The target is the Roadblock/LAMTOR2 domain-containing protein from Simonsiella muelleri.

Target sequence: MSRFPKAIDILSQIQELEGAIIFNFSTKEILGKITREIDLTAVVDILSTTVKHHQNLICELELLDMIEQTLITSNSYYHITYIVPQFDNVAVHAVVSRYTMLPYTIKMLEDAVYSMR

Starting antibody Fv, with heavy (HC) and light (LC) chains each numbered sequentially: VH: DVQLQESGPSLVKPSQTLSLTCSVTGDSISDDPWSWIRKFPGNRLEYMGFVDSEDSTHYNPSLKSRISITRDTSKNQYYLDLNSVTTEDTATYYCANGQLVYWGQGTLVTVSA VL: DIVLTQSPATLSVTPGNSVSLSCRASQSVLNYLHWYQQKSHESPRLLIKYAFQRESGIPSRFSGSGSGTDFTLSINSVETEDFGMYFCQQNDEEPKTFGGGTKLEIK

Modelled complex:
Amino acid sequence: MSRFPKAIDILSQIQELEGAIIFNFSTKEILGKITREIDLTAVVDILSTTVKHHQNLICELELLDMIEQTLITSNSYYHITYIVPQFDNVAVHAVVSRYTMLPYTIKMLEDAVYSMR
Amino acid sequence: DVQLQESGPSLVKPSQTLSLTCSVTGDSISDDPWSWIRKFPGNRLEYMGFVDSEDSTHYNPSLKSRISITRDTSKNQYYLDLNSVTTEDTATYYCANGQLVYWGQGTLVTVSA
Amino acid sequence: DIVLTQSPATLSVTPGNSVSLSCRASQSVLNYLHWYQQKSHESPRLLIKYAFQRESGIPSRFSGSGSGTDFTLSINSVETEDFGMYFCQQNDEEPKTFGGGTKLEIK
């Protein structure tokens, strides 16, 4: 059951989306998801740990900064994580085909994040 | 803009339920999480929990099953119920938004026979 | 639960001087550490979020630093309106917890 229906609607408009998940990276709670060819339910623990490790890298480098977004490019997919700044410990993760128009996909992800309230 | 105001009894007897109301003005409670925090004598603050836009709740484990946070969007209010209180629950109770930026003025609740 | 230990418990200062308030976490909280001011009979006021980001409307004499386990709130040239309690708060791990506070008082 999704707790952010507007965000889910925006994410679902991404044609090349293979899966998406909205989650709390402290409690590991799933707040919404889209499953097409990829079901992200089973990896919420790994996704949560990954967000924390990226922020820890920034801290270990002694940067006065906060992670906003990560992009991991694999042979077939983009794996994109956005932090949702208006909520404590919430992020959106999406897996999209490498055939996507990346700037358009990024814009749609940002729109989804800013729709969450 | 956003203002929060706690209301409820200032004196509650042990074993009873402490019930408080937070009235919110300047914004709708429908879309955001809303929190309760308390400050004990001696200046110790404790985060109690929140209720979100889907009526899902997240509570401090220290309060276990004693706490209930609910809301009524038609009144733009949300509520704290704390069951089976003892004198150790004597505190100033604050309502606040989910990110703890907007706080009410606080209400002192004394638990005494 | 993550314990936040603030020191000193009380800090007496003459207006115009600068002070530093310490907050230490029992385990790393990354940058998820925030600072609040609470004056007598008032609600807490957010000063600094995420260790270093000043909240809108907070004077530039307030600054935060640190990450991981050791954090500092600095007040450069303390003004009379700054006296009161200061609390740190973490939201890295549930439940959210607060430090015991530092009282800043006039010397």

All structures and changes in binding described here are computed predictions, not laboratory measurements.

## Step 1: LC N31Y

What does LC N31Y, placing an aromatic ring in CDR-L1, do to the starting design?

The edit is computed to be unfavorable and is dropped. Neither version is placed reliably on the target, so contacts cannot explain the difference.

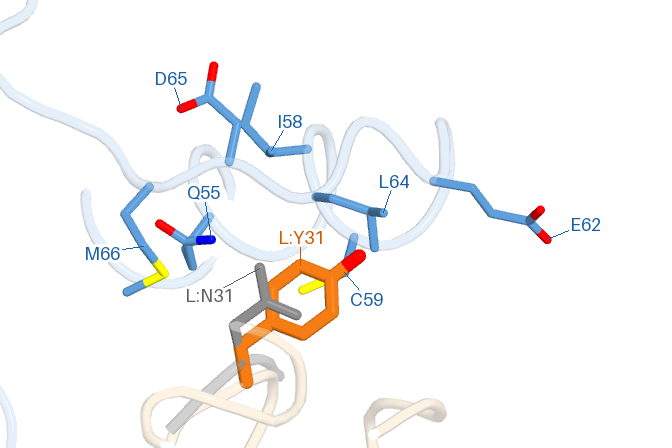
LC N31Y, with the old side chain in gray, the new one in orange and target residues, including Ile58, Cys59, Leu64 and Met66, in blue. Here and below, any dashes link polar atoms that lie close in one sampled model; a bond that most other predictions lack is treated as absent in the text.

## Step 2: LC L30Q

How does the neighboring edit LC L30Q, from hydrophobic to polar, fare?

It too is computed to be unfavorable, again with no dependable pose to interpret. The starting design remains the parent sequence.

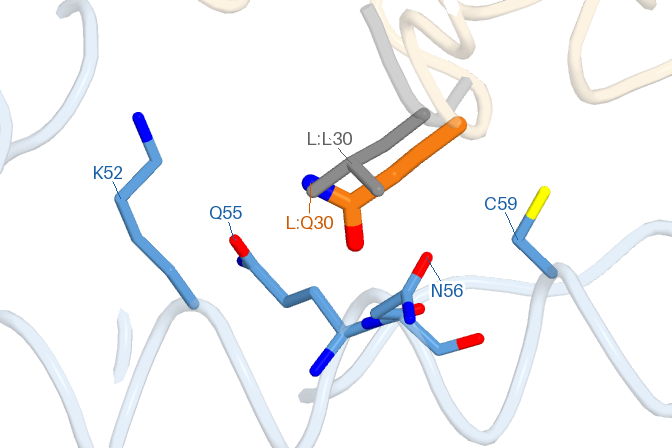
LC L30Q beside target Lys52, Gln55, Asn56 and Cys59.

## Step 3: HC D52Y/D55E and LC N31Y

What happens when LC N31Y is combined with HC D52Y/D55E in CDR-H2?

The combination is computed to be favorable and becomes the parent sequence. A defined pose emerges, in which HC Tyr52 rests against target Arg3, Leu31 and Phe87 and hydrogen-bonds to Asn24. LC Tyr31 lies against target Ile58 and Cys59 in a helix and Leu64 and Met66 in a loop, hydrogen-bonding to the Leu64 backbone. HC Glu55 makes no consistent contact.

Tyrosine plausibly suits both patches by pairing a broad ring with a polar tip. No single edit can take the credit, however, and LC N31Y alone is unfavorable.

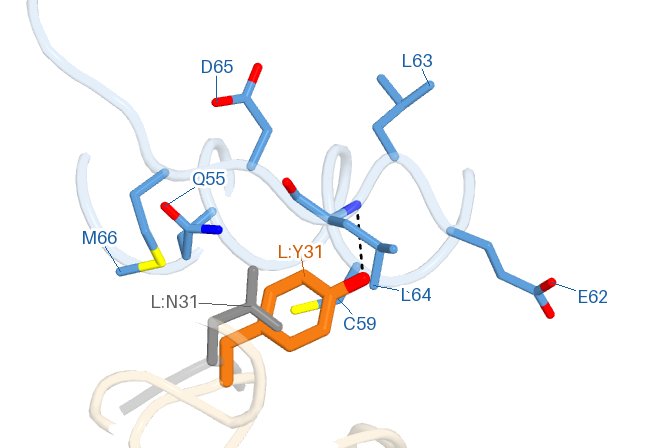
LC N31Y with target Gln55, Cys59, Leu64 and Met66.

## Step 4: LC K96R

Does it matter if LC K96R exchanges one positive side chain for another in CDR-L3?

Yes: the edit is computed to be strongly unfavorable and is not kept. LC Lys96 only grazes target Asp88, yet with arginine the pose becomes uncertain. So slight a contact does not explain the loss.

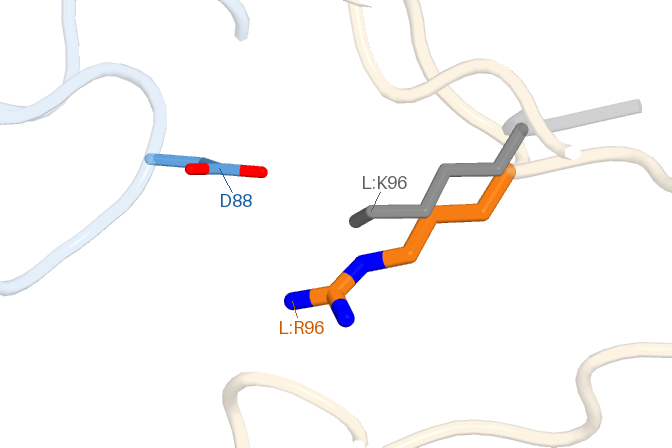
LC K96R next to target Asp88.

## Step 5: LC Y31D

What follows when LC Y31D puts a small acid in CDR-L1?

The computed effect is strongly unfavorable, so tyrosine stays. Its ring covers target Ile58, Cys59, Leu64 and Met66, whereas aspartate yields no reliable pose. A short, charged side chain is probably a poor match for this largely nonpolar patch.

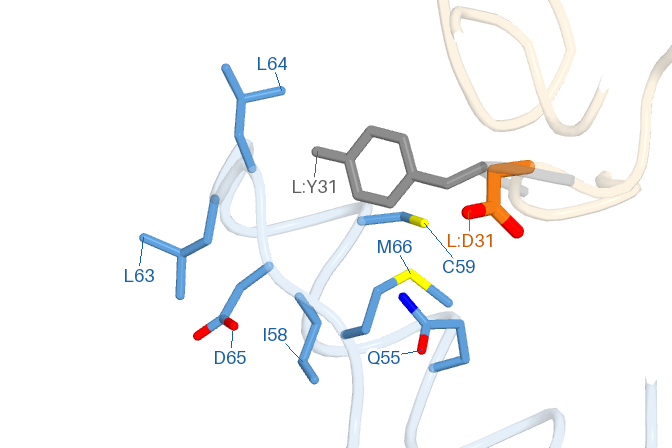
LC Y31D among target Ile58, Cys59, Leu64 and Met66.

## Step 6: HC Y52E

How does CDR-H2 respond to an acid, through HC Y52E?

This edit is also computed to be strongly unfavorable and is discarded. HC Tyr52 meets target Arg3, Asn24, Leu31 and Phe87, but the glutamate variant has no settled placement. Although an acid could in principle pair with Arg3, the ring's packing seems to matter more.

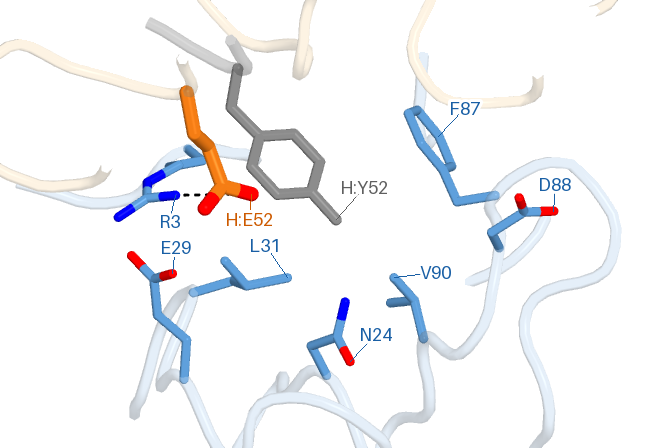
HC Y52E with target Arg3, Asn24, Leu31 and Phe87.

## Step 7: LC E94D

What comes of shortening a CDR-L3 acid by one methylene with LC E94D?

The shorter acid is computed to be favorable and joins the parent sequence. Both versions touch target Thr27, and the differences lie elsewhere. HC His58 now meets target Glu29, LC Tyr32 meets target Phe25, and LC Asn91 hydrogen-bonds to target Asn89, while HC Ser56 loses its bond to Glu29. Aspartate may let the surrounding loops settle more closely.

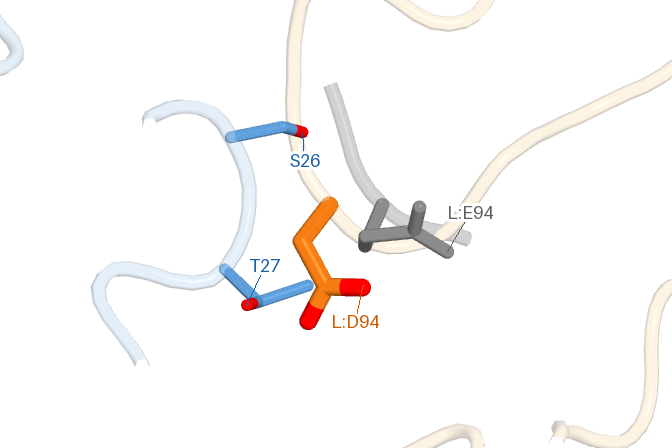
LC E94D beside target Ser26 and Thr27.

## Step 8: LC N91T

What is the effect of LC N91T, which trades an amide for a branched alcohol in CDR-L3?

It is computed to be strongly unfavorable, and the parent sequence stands. LC Asn91 hydrogen-bonds to Asp88 and Asn89 in a target loop, while threonine leaves the pose unresolved. Its shorter side chain probably cannot reproduce the amide's bonding geometry.

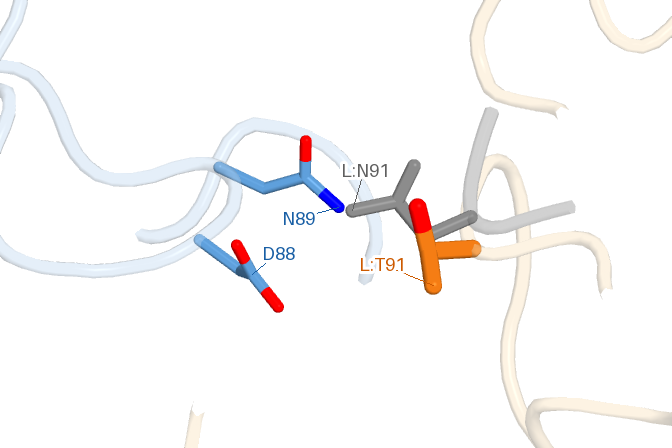
LC N91T with target Asp88 and Asn89.

## Step 9: HC D31S/G98Y and LC Y31F

How do HC D31S/G98Y, in CDR-H1 and CDR-H3, fare together with LC Y31F?

The set is computed to be strongly unfavorable, gives no trustworthy pose and is dropped. In the parent sequence, HC Asp31 brushes target Arg3 and Phe87, and HC Gly98 brushes target Asp88. Phenylalanine lacks the hydroxyl with which LC Tyr31 bonds to the target Leu64 backbone, and a ring replacing glycine could crowd CDR-H3. The three effects cannot be separated.

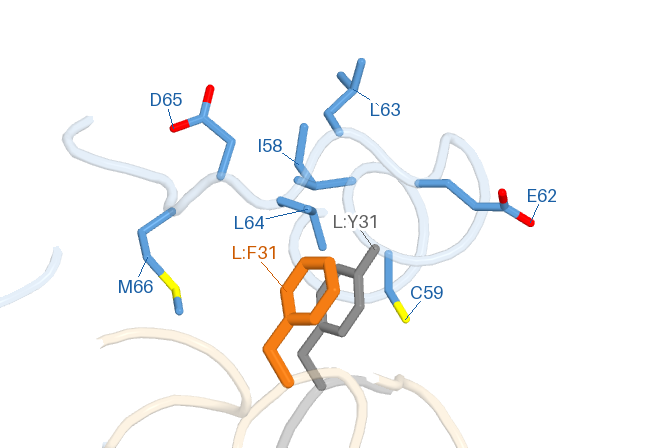
LC Y31F among target Ile58, Cys59, Leu64 and Met66.

## Step 10: HC Y52W and LC L30H/F52Y

What if HC Y52W and LC L30H/F52Y bring different rings to CDR-H2, CDR-L1 and CDR-L2?

Together they are computed to be strongly unfavorable, and none is retained. Beforehand, HC Tyr52 contacts target Arg3 and Leu31, LC Leu30 contacts target Lys52, Gln55 and Asn56, and LC Phe52 contacts target Leu64 and Asp65. Afterward the placement is uncertain. Added bulk or polarity at any of these sites could be responsible.

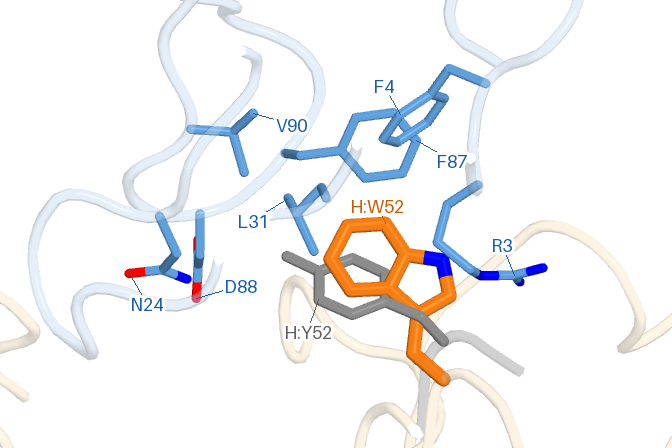
HC Y52W near target Arg3, Asn24, Leu31 and Phe87.

## Step 11: LC L30V

What does a smaller hydrophobic residue do in CDR-L1, as in LC L30V?

Valine is computed to be strongly unfavorable, so leucine remains. LC Leu30 lies along the target helix at Lys52, Gln55 and Asn56, and the variant has no dependable pose. Being shorter and branched nearer the backbone, valine may fail to reach that surface.

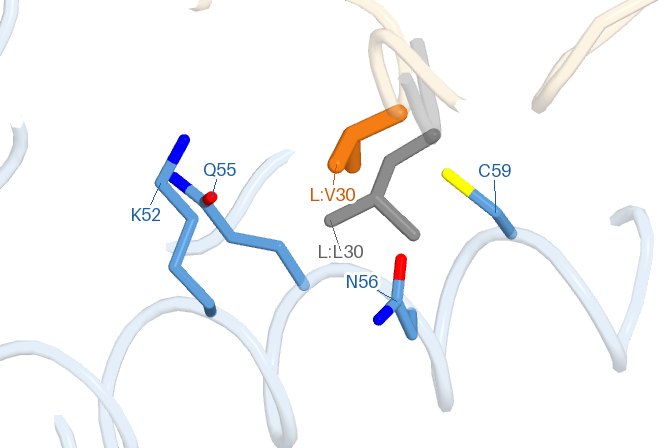
LC L30V beside target Lys52, Gln55 and Asn56.

## Step 12: LC D92L

What happens when LC D92L replaces a CDR-L3 acid with a hydrophobic side chain?

The edit is computed to be strongly favorable and enters the parent sequence. LC Asp92 forms a salt bridge with target Lys52, and its backbone bonds to target Ser26 and Lys52. Leucine keeps the Ser26 bond and instead leans against Lys52. The LC Asp94 backbone also gains a bond to Ser26, while the LC Asn91 side chain loses its bond to target Asn89.

Lysine has a long hydrocarbon stem, and covering it may be worth more here than an ion pair that must compete with water.

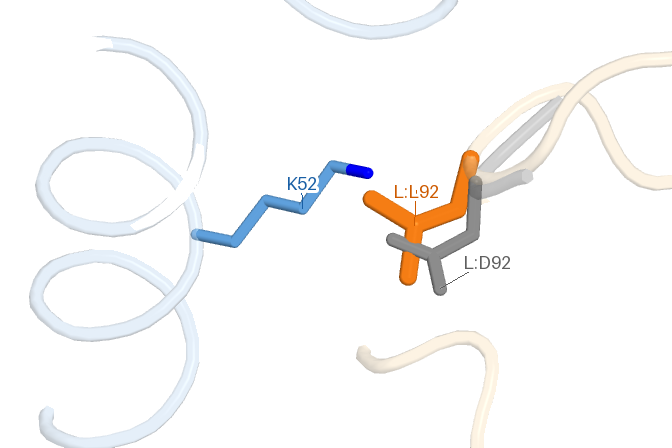
LC D92L next to target Lys52.

## Step 13: LC N91T

How does LC N91T behave with leucine now beside it?

Once more it is computed to be strongly unfavorable and is left out. This time a pose survives, but shifts. Threonine keeps the backbone bond to target Asn89, yet merely touches target Asp88 where asparagine hydrogen-bonds to it.

LC Tyr31 and Tyr50 gain bonds to target Gln55 and Asp88, respectively, but HC Tyr52, His58 and Gln99 lose their respective packing against target Leu31, Thr27 and Asp88. The amide may therefore help keep both chains seated.

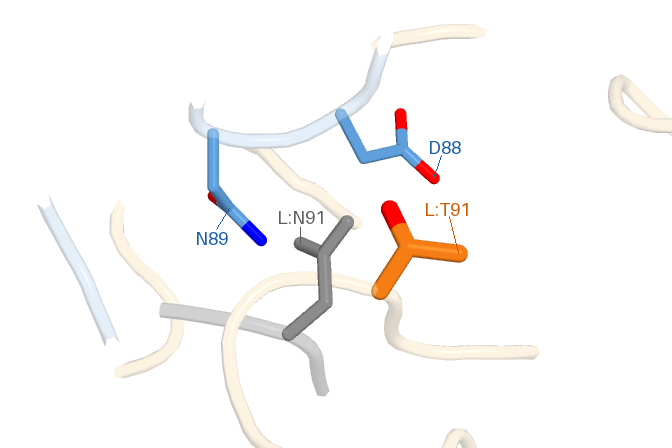
LC N91T beside target Asp88 and Asn89.

## Step 14: HC T57D and LC Y32K/E93N

What results from changing charges in CDR-H2, CDR-L1 and CDR-L3 with HC T57D and LC Y32K/E93N?

The computed result is strongly unfavorable, with no reliable pose, and the parent sequence is unchanged. HC Thr57 lightly touches target Glu29, which might repel an aspartate. LC Tyr32 sits against target Phe25, Gln55 and Met66 and hydrogen-bonds to Gln55, while LC Glu93 forms a salt bridge with target Lys52. Each edit has a plausible cost, but none is tested alone.

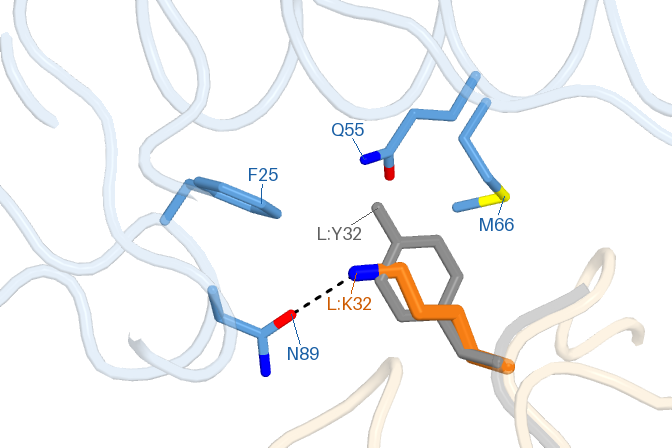
LC Y32K with target Phe25, Gln55, Met66 and Asn89.

## Step 15: LC K96R

What does LC K96R do now that CDR-L3 carries Leu92 and Asp94?

It is computed to be roughly neutral, and lysine is kept. Either side chain forms a salt bridge with target Asp88. The contrast with step 4 suggests that a better-anchored loop can absorb a change in the shape of this charge.

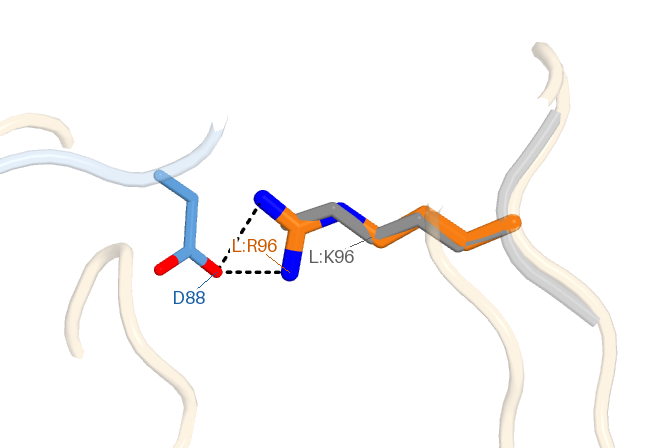
LC K96R beside target Asp88.

## The resulting design

The best design comes from step 12 and carries HC D52Y/D55E and LC N31Y/D92L/E94D. Relative to the start, it is computed to be far more favorable, with a confidently predicted interface.

Final sequence: VH: DVQLQESGPSLVKPSQTLSLTCSVTGDSISDDPWSWIRKFPGNRLEYMGFVYSEESTHYNPSLKSRISITRDTSKNQYYLDLNSVTTEDTATYYCANGQLVYWGQGTLVTVSA VL: DIVLTQSPATLSVTPGNSVSLSCRASQSVLYYLHWYQQKSHESPRLLIKYAFQRESGIPSRFSGSGSGTDFTLSINSVETEDFGMYFCQQNLEDPKTFGGGTKLEIK

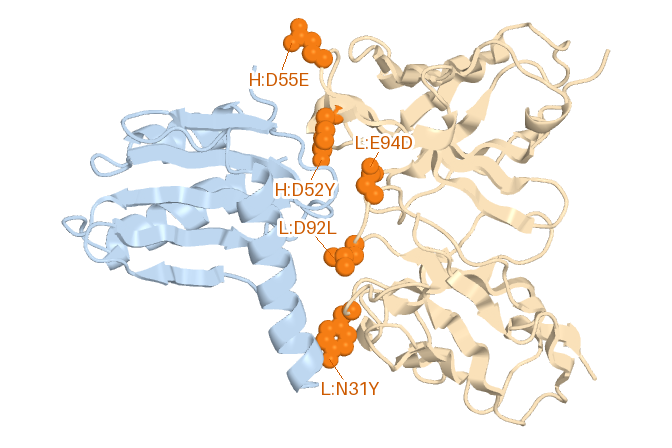
The whole final complex, with the target in pale blue, the binder in pale orange and side chains that differ from the start as orange spheres.

## What does this target want from a binder?

The predictions favor tyrosines on two separate patches: LC Tyr31 on target Ile58, Cys59, Leu64 and Met66, and HC Tyr52 on target Arg3, Asn24 and Leu31. Along the target helix, they prefer leucine at LC 30. LC Tyr32, Tyr50 and Phe52 extend the modelled packing around target Leu64 to Met66, and HC Gln99 engages the target loop from Pro85 to Asp88, though none of these four is varied alone.

In CDR-L3, the predictions favor an amide at LC 91 and a positive charge at LC 96, both facing target Asp88. They also favor leucine at LC 92 against target Lys52, whose charge LC Glu93 still pairs with, and the shorter acid at LC 94 by target Ser26 and Thr27.

They disfavor acids at LC 31 or HC 52, valine or glutamine at LC 30, and threonine at LC 91. Even conservative edits can have large computed effects, so each is best judged in the sequence that will carry it.